# Antibody variants against holo-[acyl-carrier-protein] synthase

The target is holo-[acyl-carrier-protein] synthase from Streptococcus pyogenes.

Target sequence: MIVGHGIDLQEISAIEKVYQRNPRFAQKILTEQELAIFESFPYKRRLSYLAGRWSGKEAFAKAIGTGIGRLTFQDIEILNDVRGCPILTKSPFKGNSFISISHSGNYVQASVILEDKK

Starting Fv, with heavy (HC) and light (LC) chains each numbered sequentially: VH: QVQLVQSGAEVKKPGASVKVSCKGSGYIFKKKVIHWVRQAPGQRLEWIGEIVPLDRQAKYNQKFKGRVTLTVDISASTAYMELSSLRSEDTAVYYCARSHVTSGDFLFFDIWGQGTLVTVSS VL: DVVMTQSPLSLPVTPGEPASISCRSSQSLQDSSGKNFLNWYLQKPGQSPQLLIYGASNRASGVPDRFSGSGSGTDFTLKISRVEAEDVGVYYCMQSYDDPYTFGQGTKVEIK

Predicted complex (target, then binder):
Amino acid sequence: MIVGHGIDLQEISAIEKVYQRNPRFAQKILTEQELAIFESFPYKRRLSYLAGRWSGKEAFAKAIGTGIGRLTFQDIEILNDVRGCPILTKSPFKGNSFISISHSGNYVQASVILEDKK
Amino acid sequence: QVQLVQSGAEVKKPGASVKVSCKGSGYIFKKKVIHWVRQAPGQRLEWIGEIVPLDRQAKYNQKFKGRVTLTVDISASTAYMELSSLRSEDTAVYYCARSHVTSGDFLFFDIWGQGTLVTVSS
Amino acid sequence: DVVMTQSPLSLPVTPGEPASISCRSSQSLQDSSGKNFLNWYLQKPGQSPQLLIYGASNRASGVPDRFSGSGSGTDFTLKISRVEAEDVGVYYCMQSYDDPYTFGQGTKVEIK
């Protein structure tokens, strides 16, 4: 049974401005593994990646319905599977989690669906 | 001192595979990204791909996707590049390089291996 | 892919004279804050590339002050104020702005 759905839409340029004014922003949002991936990319891809992971974690918070405070963003990890698709590799939700992240121009959107086990 | 040491030169026939190693020392290997770059005779430098040791996932220049595989052995502080279905145009010097990102978000390759010559001849 | 075009491709110089190398990109390498994601490397004969300049204008540690970088957007220049014999080799620009990382063709600097 689906028990939650959240979406989040972000402007990459707005995330760029936040990041440039607060360099620790990426470290607050990204896990150690995500940060290593982030730091491997050319600059433009780094911003796209950061915005996607931020959007994914916000979508997760909306899907769970409690607004997981900033102290729990380190408990949410979004990596890629062997096909290159985003997957939730770490989260506080006990059931099944599904995520999709899409980029178009200056925008990124994430969708998270939470499903209870029967 | 920080260094990257690569395996020795290789001579291969067309259709074969080659696996080049790159051993890092003087730093915490798993905390830094390893890139691979090649230089054919008289040609420009060409980025092949990168591997992030922490997640062991590689990213490839699409030009090489399907023929190149990047791997790491963290316990041995060693990265590997395997190139399959070799052709004569794959004759090049292959470099591994470590990247660095400054506080200003500038990325550059700060430490390079000595290079590995791979010659593909019939 | 971002295309990096260097000129000249061959640059014979006399020791003590200035040298100038141009690098042009097919897309802007400048972010919204004005930073330019352009690097310069020198590959001396028989050696691996070594970093000279990052961010268009910042000298890497240990690089002599006779090397300077300038430019923005799509047009960049590396200058050597007084060429020394040890400066011979192939100079490459590299962009780190967009996927994939790309290099210029190289400029071979050699003594006349």

All structures and outcomes here are computed by a model, so they are plausible predictions that no measurement has checked.

Step 1. The swap LC D31W, in CDR-L1, comes out far behind the starting design in the prediction. The aspartate hydrogen-bonds to target Q20 and Y43 and rests against the Y43 ring, despite lying near the like charge of target E16. With tryptophan, the model cannot place the antibody reliably, which suggests that this polar spot has no room for a large ring. The start remains the parent, the best design so far and the base for the next swap.

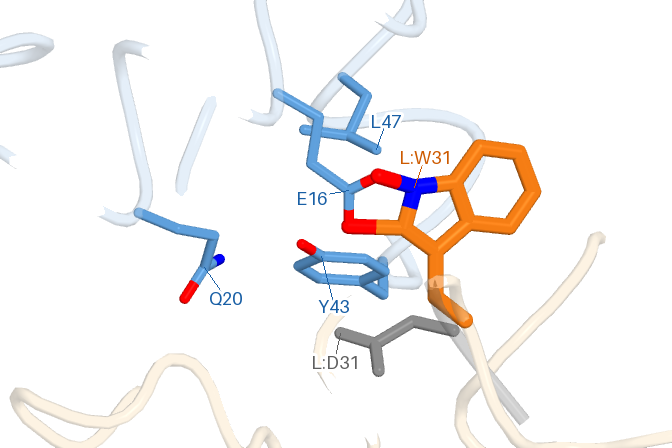
LC D31W, with the old side chain in gray, the new one in orange, and target E16, Q20, Y43 and L47 in blue. These views use one predicted model apiece and draw its polar contacts as dashes; only those that persist from model to model count as bonds in the text.

Step 2. Together, HC V52I and LC D99M have a negative predicted effect. In CDR-H2, isoleucine keeps valine's contact with target I37 but trades A36 for S40, and HC L54 also loses target A36. In CDR-L3, methionine touches target P42 and R45, as aspartate does, and adds F41. Looser packing on target A36 or the removal of an acid beside target R45 could be responsible, but the pair cannot separate these. Neither swap is kept.

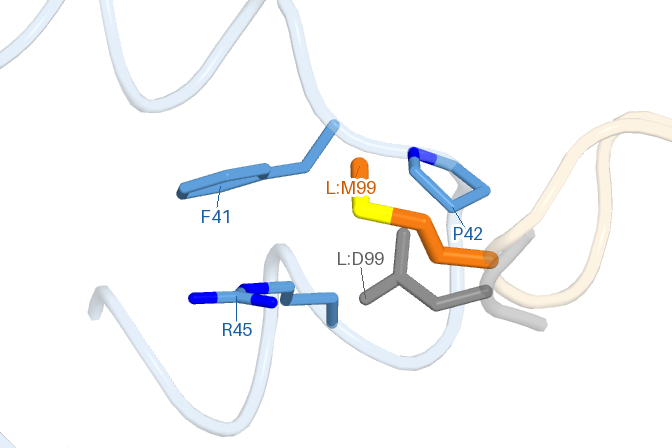
LC D99M beside target F41, P42 and R45.

Step 3. With LC Y101F, in CDR-L3, the design is expected to be a stronger binder. Both rings lie against target P42, but phenylalanine gives up tyrosine's hydrogen bond to the backbone of target S40, and HC L54 loses touch with target A36. These losses do not explain the gain. Possibly the hydroxyl costs more to strip of water than its bond repays. This variant becomes the parent.

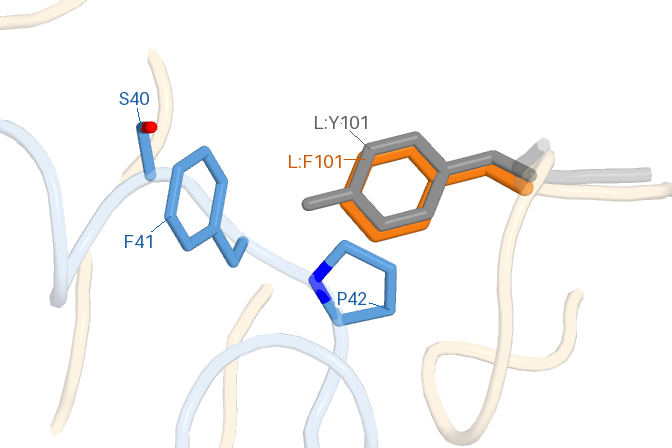
LC Y101F with target S40, F41 and P42.

Step 4. Combining HC E50Y with LC S32T puts the design behind in the prediction. Tyrosine preserves glutamate's hydrogen bond to target S40 and also reaches F41, while threonine preserves serine's bonds to target E16 and Q20 and adds packing against E16. Elsewhere, however, HC K59 leaves target F41, HC D55 leaves target I37, and HC D105 loses its salt bridge to target R46. The larger ring may displace its neighbours, though either swap could carry the cost. Both are dropped.

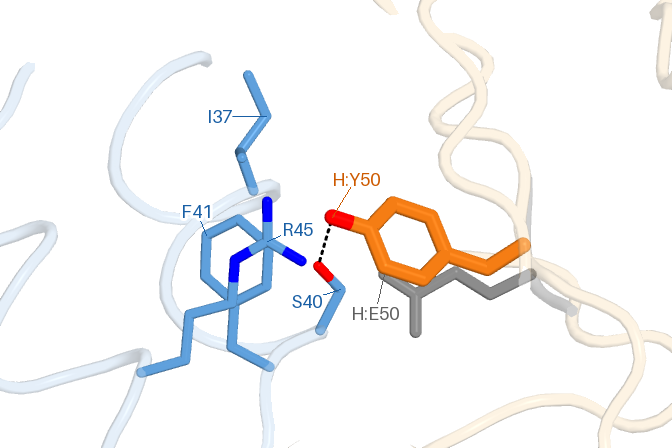
HC E50Y among target I37, S40, F41 and R45.

Step 5. For HC V101Y, in CDR-H3, the predicted effect is negative. Valine touches only target E39, whereas tyrosine also meets target R46 and hydrogen-bonds to Y19. Meanwhile HC E50 loses its hold on target S40, and HC V52 parts from target I37. Accommodating the long, rigid side chain may shift the heavy chain enough to outweigh the new contacts. The parent stays.

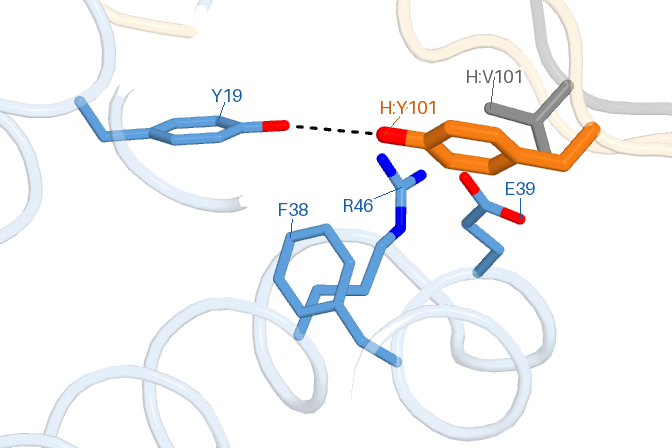
HC V101Y near target Y19, F38, E39 and R46.

Step 6. The LC Y97E variant is expected to be a much weaker binder. In the parent, this CDR-L3 tyrosine lies against target Y43 and K44 and forms backbone-to-backbone hydrogen bonds with both. Glutamate might seem a natural partner for lysine, yet the model finds no trustworthy arrangement of the complex. The aromatic surface probably helps hold the two backbones together, and tyrosine is retained.

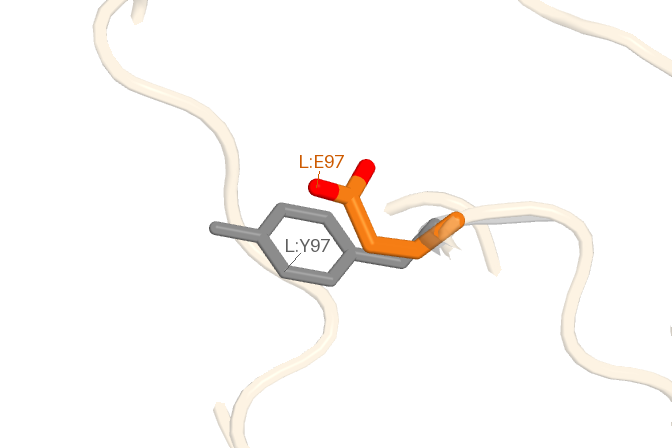
LC Y97E, with the parent superimposed on the variant's pose.

Step 7. HC V33T, in CDR-H1, comes out ahead in the prediction. Both residues sit against target S40, and the only contact change is the loss of the salt bridge from HC D105 to target R46, so the contacts leave the gain unexplained. Threonine has nearly valine's shape, and its hydroxyl may be a better neighbour for a polar serine. The swap joins LC Y101F in the parent.

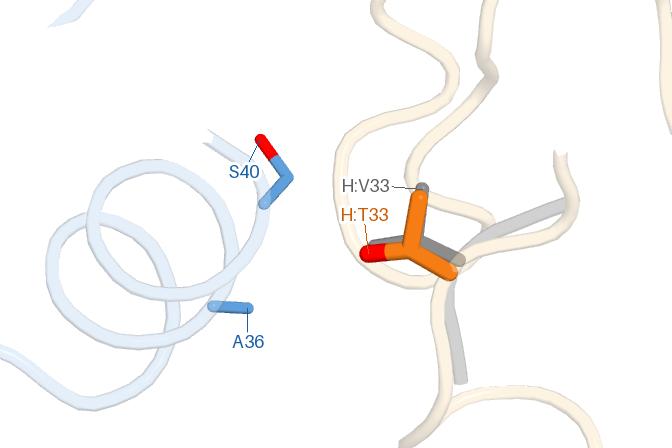
HC V33T beside target A36 and S40.

Step 8. The predicted effect of HC V101L is positive. Leucine keeps the contact with target E39 and extends to R46, while HC Q57 gains contact with target I37. The carbon stems of charged residues can offer a useful hydrophobic surface. Unlike tyrosine in step 5, leucine reaches it without costing HC E50 its bond to target S40, which may account for the difference. The swap is carried forward.

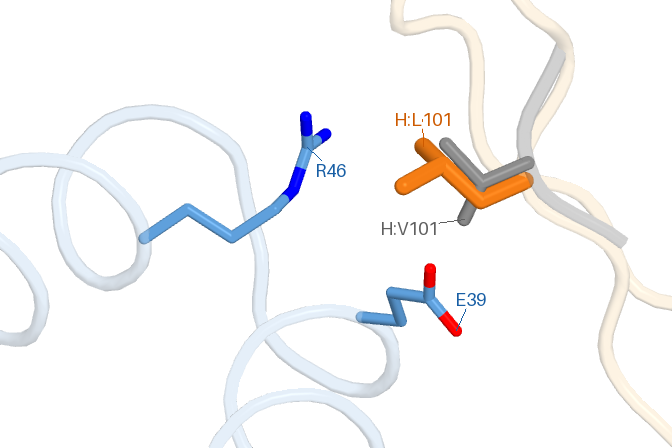
HC V101L with target E39 and R46.

Step 9. HC V52L leaves the prediction essentially level. Leucine covers target A36 and I37 just as valine does. Nearby changes may cancel out: HC E50, for example, gains a salt bridge to target R45 but stops packing against target S40. The parent keeps valine.

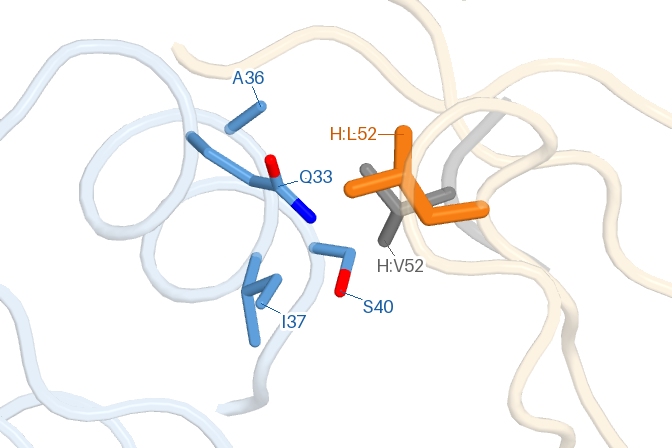
HC V52L among target Q33, A36, I37 and S40.

Step 10. With LC Y97W, the design is expected to bind about as well as the parent. Tryptophan reproduces both the packing and the backbone hydrogen bonds with target Y43 and K44. Read alongside step 6, this suggests that an aromatic face matters here and that enlarging it adds little. The swap is not adopted.

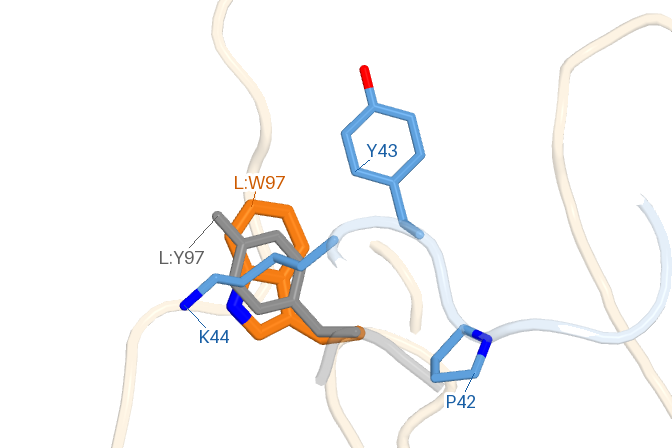
LC Y97W alongside target P42, Y43 and K44.

Step 11. For LC F37Y, in CDR-L1, the predicted effect is neutral. Either ring rests against target Y43, and the added hydroxyl finds no bonding partner on the target. Among other shifts, LC D31 loses its hydrogen bond to target Y43, so that bond alone is unlikely to explain step 1. The parent is unchanged.

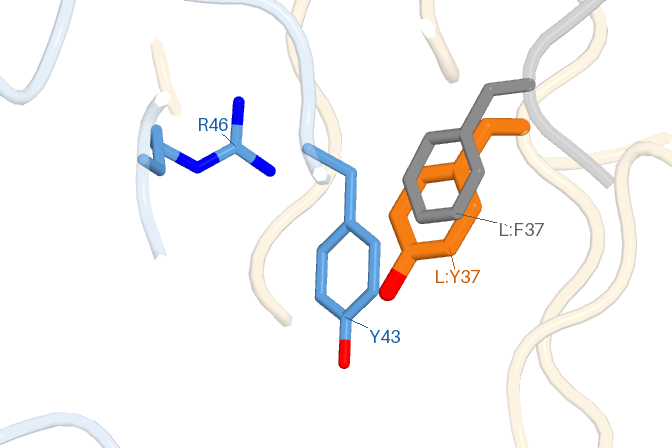
LC F37Y near target Y43 and R46.

Step 12. HC D55F, in CDR-H2, falls far behind in the prediction. Aspartate lies against target Q33 and I37, while phenylalanine keeps Q33 but moves from I37 to A36. HC V52 then loses target A36, and HC L54 loses target E32 and Q33. The bulky ring appears to crowd its own loop away from this helix, and the swap is discarded.

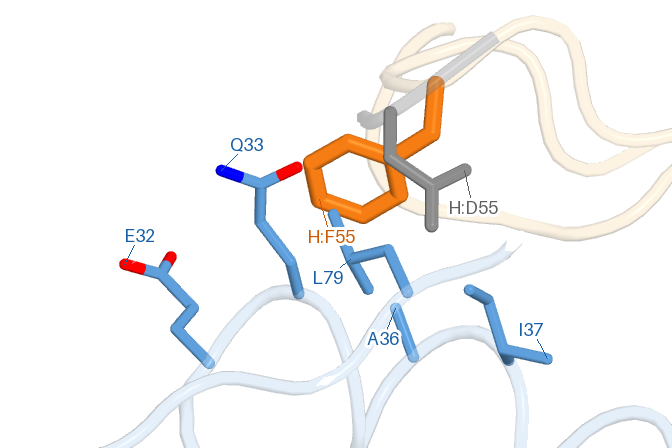
HC D55F with target E32, Q33, A36, I37 and L79.

Step 13. HC L54H is expected to give a weaker binder, though with some doubt. Histidine retains leucine's contacts with target E32 and Q33 but misses A36. A polar ring may suit that alanine's methyl group less well than leucine does. Leucine stays in the parent.

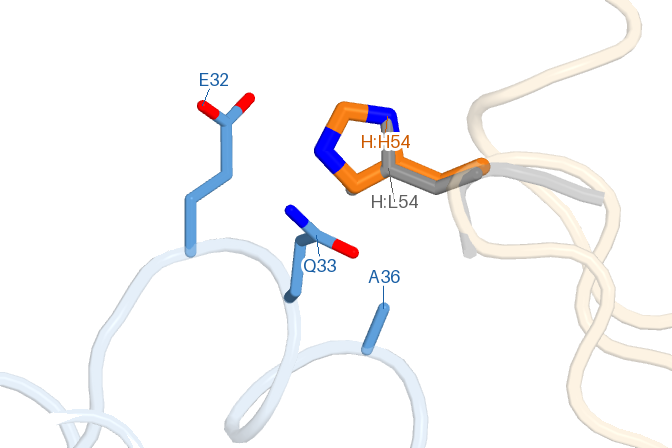
HC L54H beside target E32, Q33 and A36.

Step 14. Made together, HC D55V and HC G104D come out ahead in the prediction. Valine touches target Q33 and I37 as aspartate does, although HC Q57 loses its hydrogen bond to the backbone of target N80. A compact hydrophobic side chain plausibly suits target I37 without the crowding suspected in step 12. Neither glycine nor aspartate at HC 104 contacts the target consistently, but that swap could alter CDR-H3's shape or charge, so neither swap can take sole credit. Both are kept.

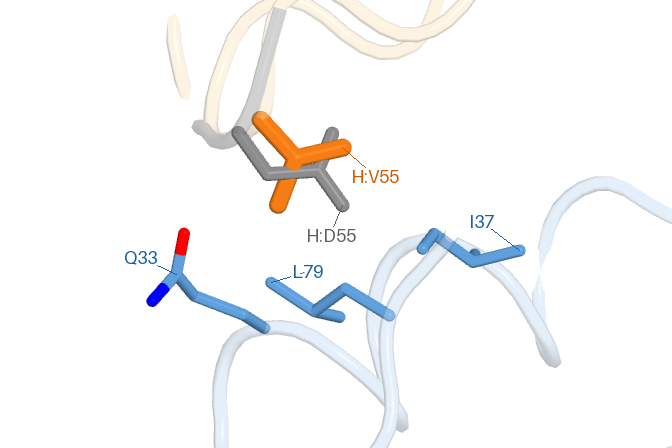
HC D55V near target Q33, I37 and L79.

The step 14 design is the best overall and is expected to be a much stronger binder than the start. It carries HC V33T, D55V, V101L and G104D together with LC Y101F, and its interface is modelled with confidence.

Final sequence: VH: QVQLVQSGAEVKKPGASVKVSCKGSGYIFKKKTIHWVRQAPGQRLEWIGEIVPLVRQAKYNQKFKGRVTLTVDISASTAYMELSSLRSEDTAVYYCARSHLTSDDFLFFDIWGQGTLVTVSS VL: DVVMTQSPLSLPVTPGEPASISCRSSQSLQDSSGKNFLNWYLQKPGQSPQLLIYGASNRASGVPDRFSGSGSGTDFTLKISRVEAEDVGVYYCMQSYDDPFTFGQGTKVEIK

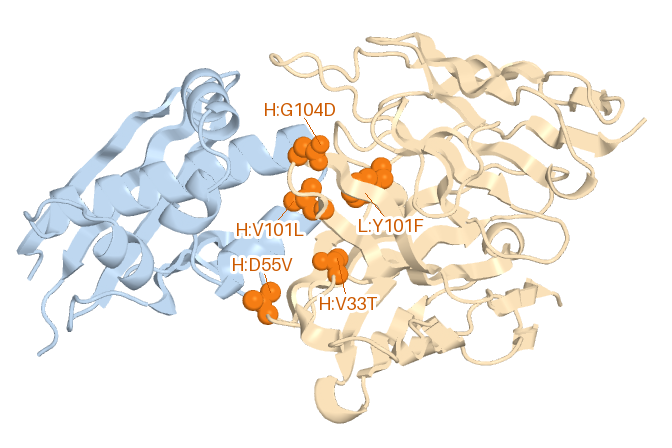
The final complex, with the target in pale blue, the binder in pale orange, and side chains that differ from the start as orange spheres.

The predictions favor a light chain that grips target P42 through R45. That means an aromatic residue at LC 97, backbone hydrogen bonds to target Y43 and K44, and phenylalanine at LC 101 against target P42. The acids LC D98 and D99 pair with target K44 and R45, although neither is tested alone. Small polar residues at LC 31 and 32 supply hydrogen bonds around target Q20.

On the heavy chain, the predictions favor modest side chains along the helix from target E32 to S40. Threonine at HC 33 and glutamate at HC 50 meet target S40, aliphatic residues at HC 52, 54 and probably 55 cover target A36 and I37, and leucine at HC 101 spans target E39 and R46. They disfavor large rings at LC 31, HC 55 and HC 101, glutamate at LC 97, and added bulk that gains contacts at its neighbours' expense.